# Mutating a minibinder against a tetratricopeptide repeat protein

The target is a tetratricopeptide repeat protein from Ignavibacteria.

Target sequence: MELNPTPEFTELFCKAKEHHLNGKLDRAITEYTALLNRNASAELYCLLGWAYCLNGNFKDAINQCRFAIELDPDWGNAYNDLACYLIYEKRFDAAIPWLEKAIQLESYDDKHLSYYNLGRVYEKIGMWLHARNCYEYSVSLSCDYKKAQKALNRIYAYLN

Starting minibinder: DDDDDDDKDDDDDDDDDDDDLEKAKKLYKKLMALIDAFKKKFYKKIEERKKDSDDDDDDDDTDKLIDDEKEGVEVLVDMMKAYALMLARSAAQ

Co-folded model of the target and the binder:
Amino acid sequence: MELNPTPEFTELFCKAKEHHLNGKLDRAITEYTALLNRNASAELYCLLGWAYCLNGNFKDAINQCRFAIELDPDWGNAYNDLACYLIYEKRFDAAIPWLEKAIQLESYDDKHLSYYNLGRVYEKIGMWLHARNCYEYSVSLSCDYKKAQKALNRIYAYLN
Amino acid sequence: DDDDDDDKDDDDDDDDDDDDLEKAKKLYKKLMALIDAFKKKFYKKIEERKKDSDDDDDDDDTDKLIDDEKEGVEVLVDMMKAYALMLARSAAQ
């Protein structure tokens, strides 16, 4: 059922989410995979990627983000997630283009996260002014995002 | 009536919205607990790896590597918190 999920699909999705919430990650992964074979969505690919991540499988988490992007190139969460997995693997340069894409998407509501992550990447590779600018954008987009404000304060103190 | 509790702030739509909001908050709290358990598990693994190097000298390079690994976990935690909010918002609808 492509356009309208069946009651069976809905039941399996609820079951998969329950297993995910309870840390039964192998079950959640199996169930999300079955759901994707019936009716793929970028959100579901990203949920599967999260379950792989919690299970310590970052290669497959990255692959799900790539599938999400192929299916819906405007799903900004997938770009940010992919970058987060790359940053965890210390592949900082590789994360930059994904974060830059996320911040360019008008439909992506959580750009403050991607700016913060981009700032962390620039800080790690020694580009302090780029890092400061990214943290400033992150704070300007979400004044309640304390991690970005703390990072900005640290950068200001360091540069003085 | 003072005991007409449904009359004060209750419309069927308002009651449904409040129930959905409470379900969303409960789901969000459960997701945050899962994320916290993930964070503690990975931090514990990092600390245990340091203990398995029982004869290390506590040099600055080792401490910096541990801090870098924990920072990597925080990147994942931040990503997961955004997903928890998105899932909670979806449950409210």

Every structure and binding outcome here comes from computation, and none has been measured.

## The middle and start of helix 3

We begin with F42L and L76F, and predicted affinity falls. Leu76, in the binder's helix 3, nestles among the target's Cys53, Phe58, Cys84, Tyr85 and Tyr88. Phenylalanine keeps most of these partners but loses Tyr88. In helix 2, Phe42 lies against the target's Phe58 and Tyr88, while leucine only grazes Tyr88. Poorer coverage of these rings may outweigh the small gains elsewhere.

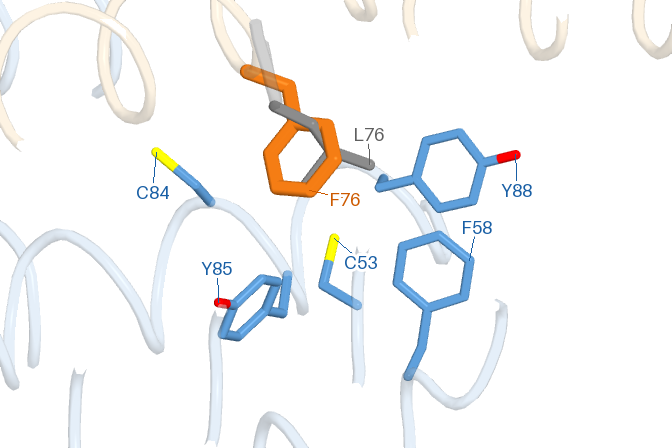
L76F beside target residues Cys53, Phe58, Cys84, Tyr85 and Tyr88, with the old side chain gray, the new one orange and the target blue. Throughout, dashed lines are the polar contacts of just the one model drawn; the text follows the consensus of the predictions, so the two can differ.

Round two tries E69H and E71S, and computed binding drops sharply. The binder's Glu69 only brushes the target's Lys90, but Glu71 forms salt bridges with the target's Arg120 and Lys124. The variant cannot be placed reliably, so we can only suspect that removing two acids beside a basic patch is costly.

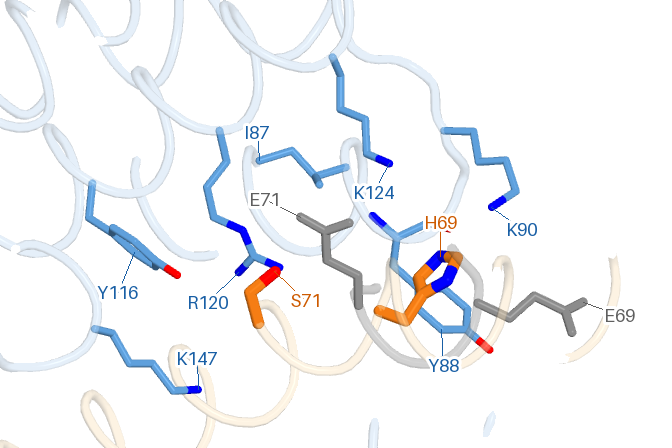
E69H and E71S laid onto the earlier pose, near the target's Lys90, Arg120 and Lys124.

G72M with M80V scores far below the current lead, still our starting design. The binder's Gly72 just reaches the target's Tyr88, and Met80 rests against the target's Trp50 and Leu54. With the variant's position uncertain, either is suspect: methionine may crowd the space above glycine, and valine may fall short of Met80's partners.

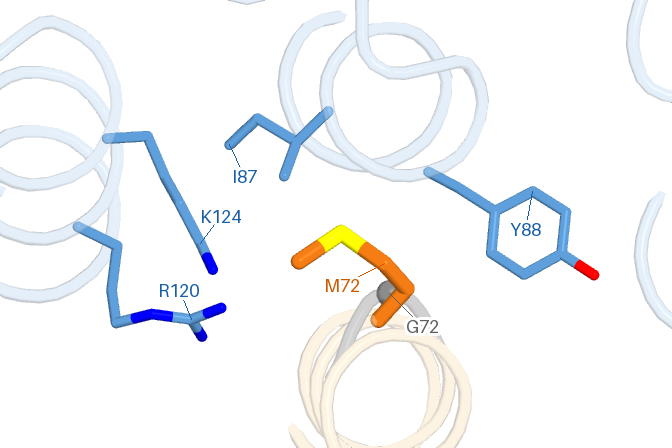
G72M near the target's Ile87, Tyr88, Arg120 and Lys124.

Next come L76A and M86L, and the design is predicted to bind much more weakly. No dependable binding mode emerges. The binder's Met86 hardly meets the target's Asn77, so the likelier cause is alanine leaving Leu76's hydrophobic pocket underfilled.

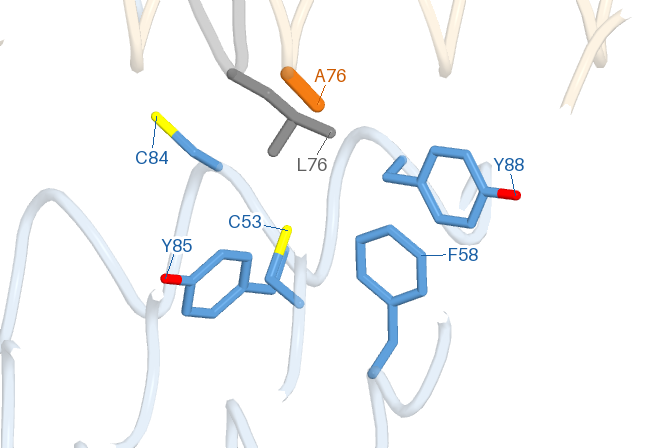
L76A among the target's Cys53, Phe58, Cys84, Tyr85 and Tyr88.

## Helix 2 and the acidic side of helix 3

With L34N and E74Y, computed binding goes down. Leu34, in the binder's helix 2, leans on the target's His20 and Leu54; polar asparagine loses Leu54 and only skims His20 and Leu21. Tyrosine, meanwhile, gives up Glu74's salt bridge to the target's Lys147, and the binder's Glu71 and Val75 each lose a contact with the target's Arg120.

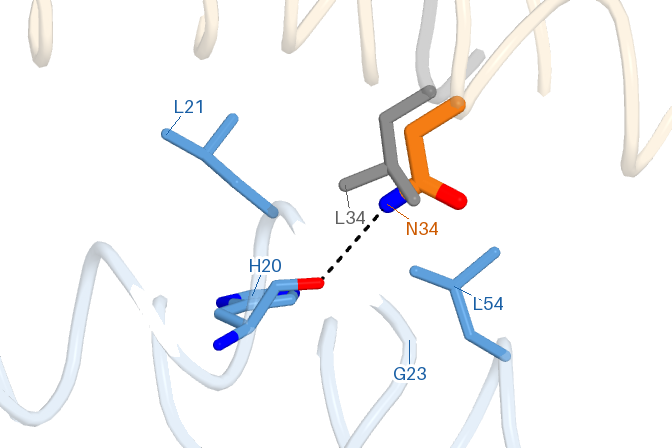
L34N near the target's His20, Leu21, Gly23 and Leu54.

E74D and D78Q leave predicted affinity about where it is. The shorter Asp74 no longer reaches the target's Lys147. Gln78 gives up Asp78's salt bridges to the target's Arg120 and Lys147, but lies along Tyr116, Tyr145 and Lys147 and hydrogen bonds to Tyr145. New contacts seem to offset lost charge pairs, and the current lead stays.

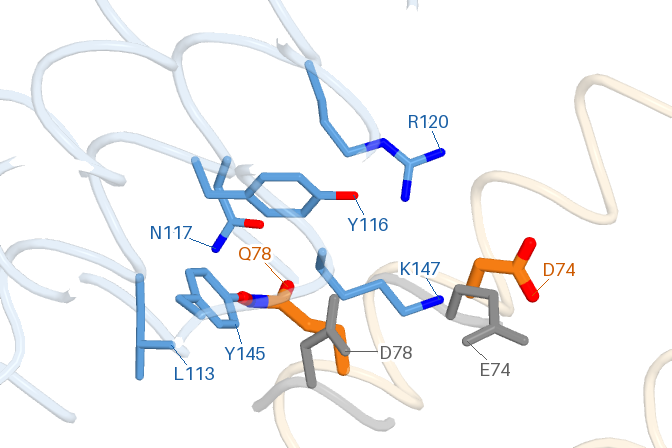
D78Q and E74D near the target's Tyr116, Arg120, Tyr145 and Lys147.

Round seven pairs L76V with D78Y, and predicted affinity falls steeply. The complex is too uncertain to read. Valine is shorter than leucine and less suited to a helix, while tyrosine puts a bulky ring where Asp78 pairs with two positive target residues.

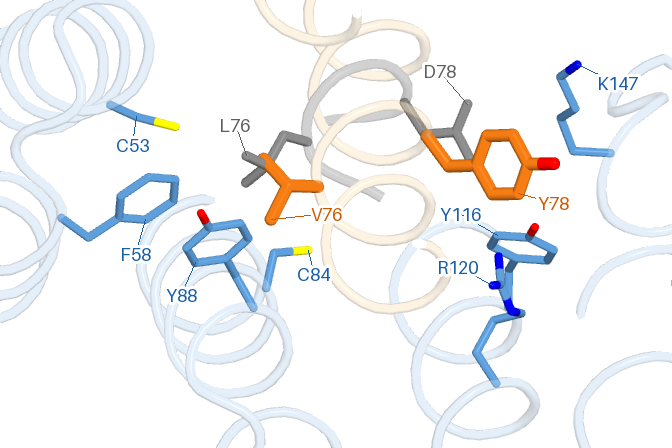
L76V and D78Y with the target's Cys53, Phe58, Cys84, Tyr88, Arg120 and Lys147.

For L34E and E74H, computed binding goes far down, with no trustworthy placement. Glutamate brings a charge to where the binder's Leu34 covers the target's hydrophobic Leu54, and histidine removes the acid facing the target's Lys147. Since round six tolerates losing that salt bridge, position 34 looks the likelier problem.

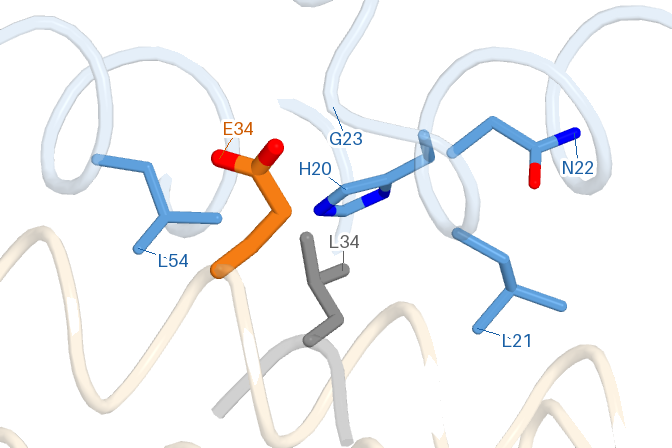
L34E near the target's His20, Leu21, Asn22 and Leu54.

## Around the target's Asp81 and aromatic rings

L76M and Y83F together score far below the current lead. Both look conservative, yet the binder finds no convincing position. Methionine trades Leu76's branched shape for a flexible chain. Tyr83, later in helix 3, touches the target's Cys46 and Trp50 and hydrogen bonds to Asp81, a bond phenylalanine cannot make. Either change could be responsible.

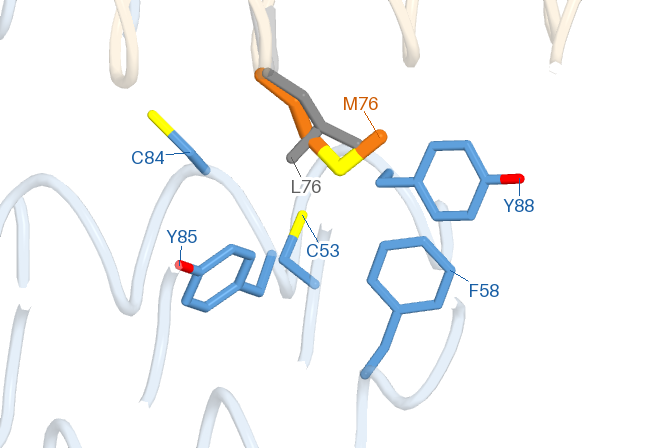
L76M among the target's Cys53, Phe58, Cys84, Tyr85 and Tyr88.

Now take L34V and M79R: the variant is predicted to bind more weakly. The binder's Met79 lies across the target's Asp81, Cys84 and Tyr85. Arginine adds salt bridges to Asp81 and Asp110 and a hydrogen bond to Asn77, but loses Tyr85. Val34 keeps the target's Leu54 and loses His20. Perhaps the new polar contacts cannot repay the lost packing and the cost of shedding water.

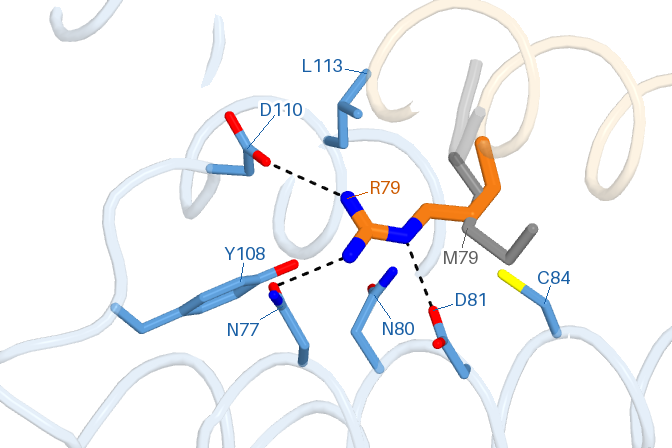
M79R near the target's Asn77, Asp81, Cys84 and Asp110.

Round eleven brings K30Q and F42R, both in helix 2, and predicted affinity rises. Arg42 keeps phenylalanine's contact with the target's Phe58 and hydrogen bonds to Tyr88, plausibly because its long stem can cover a ring while its tip remains polar. Gln30, like lysine before it, grazes the target's Leu21, and now also Asn22. Both mutations carry forward into the new lead.

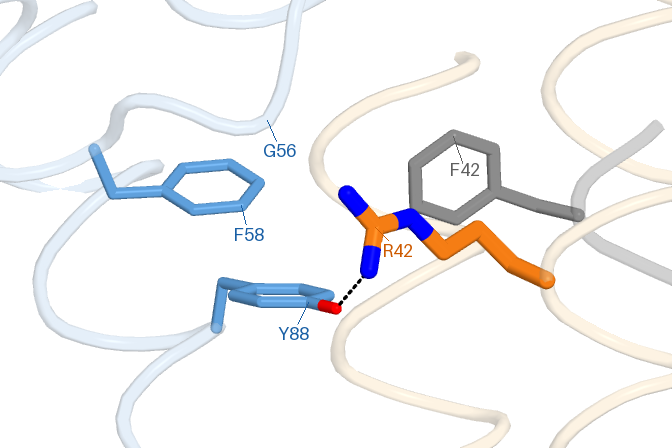
F42R near the target's Gly56, Phe58 and Tyr88.

## The basic patch and the neighboring pocket

D2Q with E71R scores below this new lead. Binder position 2, in helix 1, stays clear of the target either way. Arg71 loses glutamate's salt bridge to the target's Arg120 and finds no lasting partner, and the binder docks differently. Repulsion between like charges is a reasonable explanation.

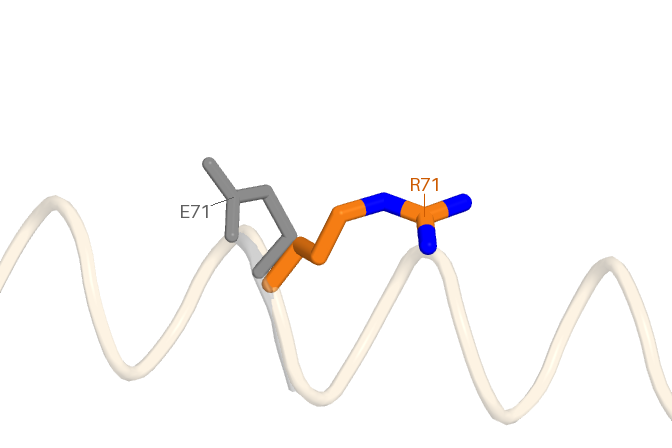
E71R with the old binder laid onto the new pose, where no target residue is close enough to draw.

With D68S and L76A, predicted affinity falls a long way. Ala76 retains only a faint touch on the target's Tyr88, abandoning the rest of leucine's pocket. Ser68, early in helix 3, exchanges aspartate's salt bridge to the target's Lys124 for contact with Lys90. Both designs containing Ala76 fare badly, which points to the emptied pocket, though neither tests it alone.

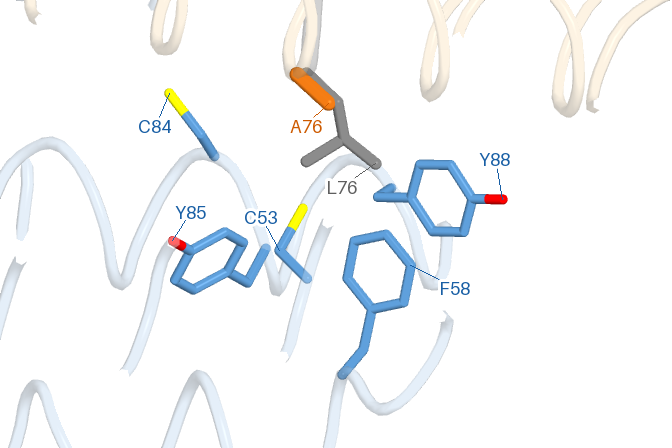
L76A with the target's Cys53, Phe58, Cys84, Tyr85 and Tyr88.

Computed binding goes down with L34F and E71N. The larger Phe34 reaches the target's Leu21 and Trp50 as well as Leu54, but leaves His20. Asn71 hydrogen bonds to the target's Arg120 in place of a salt bridge, and the binder's Val75 and Asp78 lose their contact and salt bridge, respectively, with that arginine. A looser hold on Arg120 may outweigh the added packing.

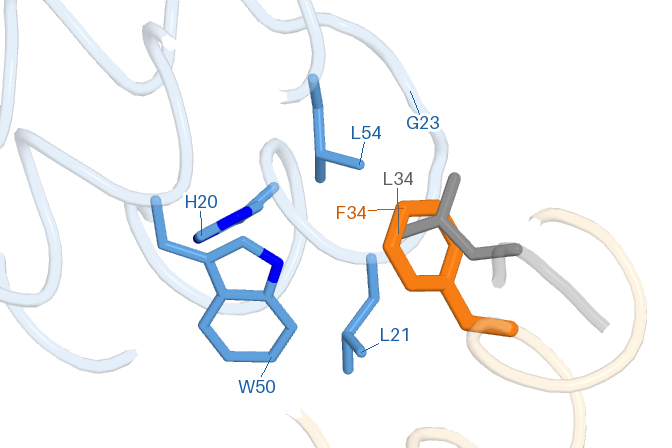
L34F near the target's His20, Leu21, Trp50 and Leu54.

Round fifteen combines V75Q and L76V, and the design is predicted to bind far more weakly. The binder's Val75 sits against the target's Cys84, Ile87 and Arg120, next to Leu76's pocket. We have no reliable model of this complex, but making one residue polar and shortening its neighbor probably erodes the hydrophobic center.

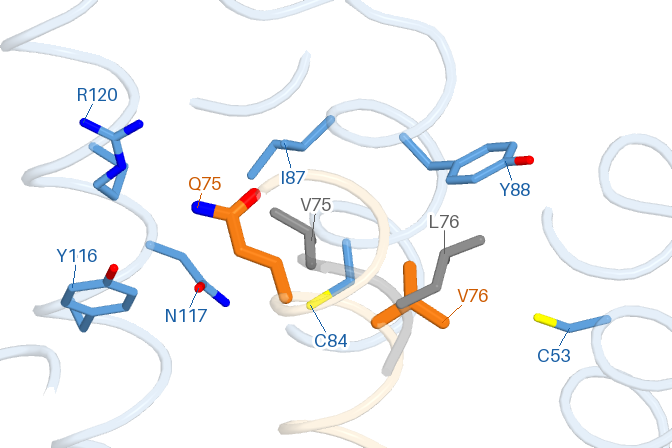
L76V and V75Q near the target's Cys53, Cys84, Ile87, Tyr88 and Arg120.

## The far end of helix 3

Y83K and L87F score above the current lead. Lys83 still lies against the target's Trp50 and replaces tyrosine's hydrogen bond to Asp81 with a salt bridge. Leu87 touches the target's Leu47 and Trp50; phenylalanine keeps Leu47 and extends to Lys17 and Leu21. The binder's Phe38 also gains the target's Cys53 and Phe58. Charge pairing and broader coverage may both help, and we keep both mutations.

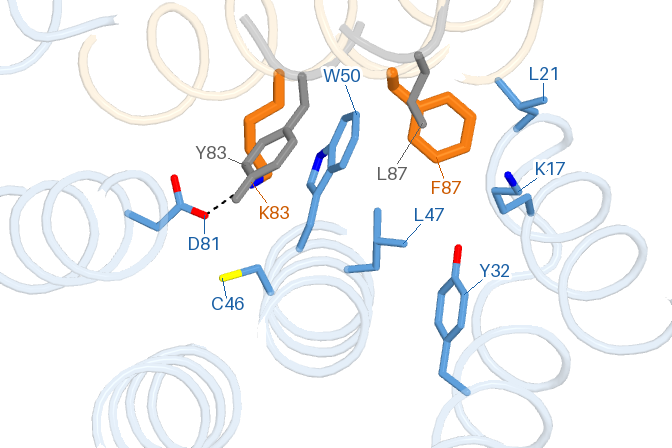
Y83K and L87F near the target's Lys17, Leu21, Leu47, Trp50 and Asp81.

From there, K83V and F87L make predicted affinity fall. Val83 keeps the target's Trp50 but cannot pair with Asp81, and Leu87 retreats to the target's Leu47 alone. Phe38's new contacts vanish too. This supports our reading of the previous round, without separating the two positions.

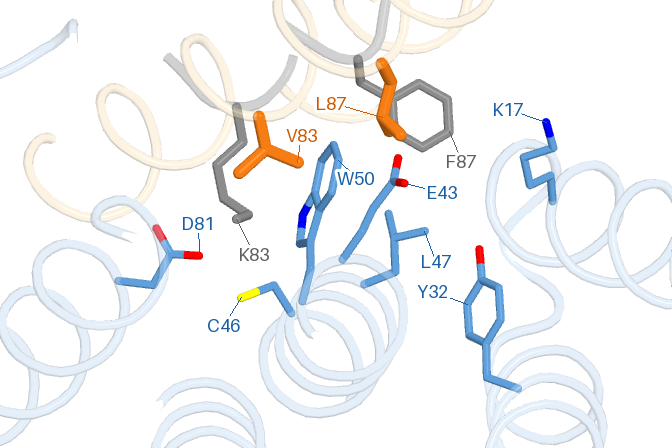
F87L and K83V near the target's Lys17, Leu47, Trp50 and Asp81.

With K8E and A91M, computed binding goes up. Binder position 8, in a loop, makes no lasting target contact before or after. Ala91 makes none either, but methionine stretches to the target's Lys17, Glu18 and Leu21. That added surface is the likelier source of the gain, although the mutations arrive together. Both are kept.

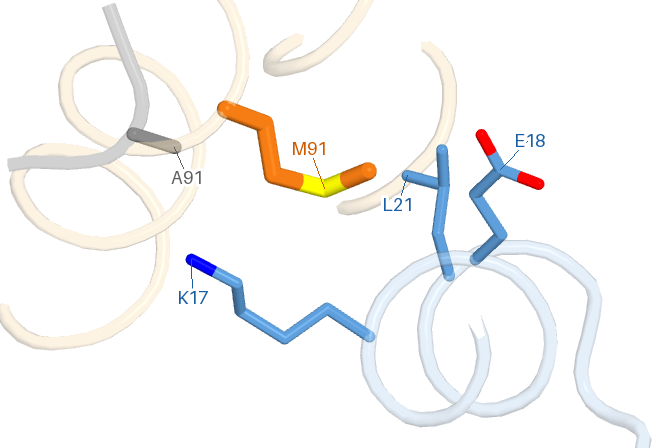
A91M beside the target's Lys17, Glu18 and Leu21.

## What this target wants

The best design carries K8E, K30Q, F42R, Y83K, L87F and A91M. It scores far above the start, with a confidently predicted interface.

Final sequence: DDDDDDDEDDDDDDDDDDDDLEKAKKLYKQLMALIDAFKKKRYKKIEERKKDSDDDDDDDDTDKLIDDEKEGVEVLVDMMKAKALMFARSMAQ

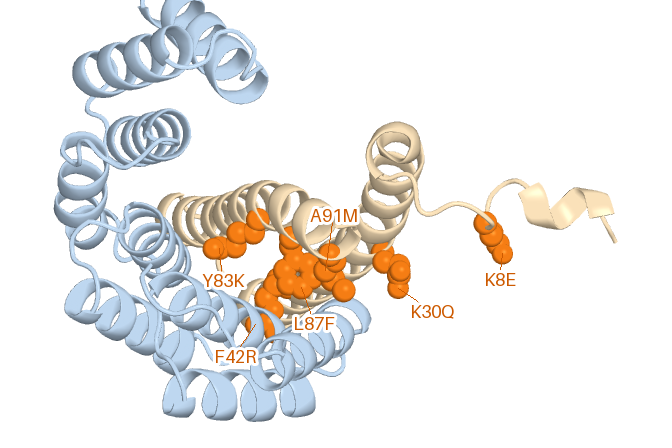
The final complex, with the target pale blue, the binder pale orange and side chains that differ from the start as orange spheres.

The predictions favor a hydrophobic center on the binder's helix 3: Val75, Leu76, Met79 and Met80, covering the target from Trp50 and Leu54 across to Tyr85 and Tyr88. Every design replacing Leu76 loses predicted affinity, though always alongside a second mutation. From helix 2, they favor Leu34 and Phe38 against the target's Leu54, and the pairing of Gln30 near the target's Asn22 with Arg42 over Phe58 and Tyr88.

Facing the target's Lys90, Arg120 and Lys124, the models prefer acids at binder positions 68, 69 and especially 71. Positions 74 and 78 allow some latitude, accepting aspartate and glutamine together. At the helix's far end, they favor Lys83 paired with the target's Asp81, and large hydrophobic side chains, Phe87 and Met91, around the target's Lys17.

The predictions argue against shrinking or reshaping Leu76, adding bulk at Gly72, making positions 34, 75 or 79 polar, and placing a positive charge opposite the target's Arg120.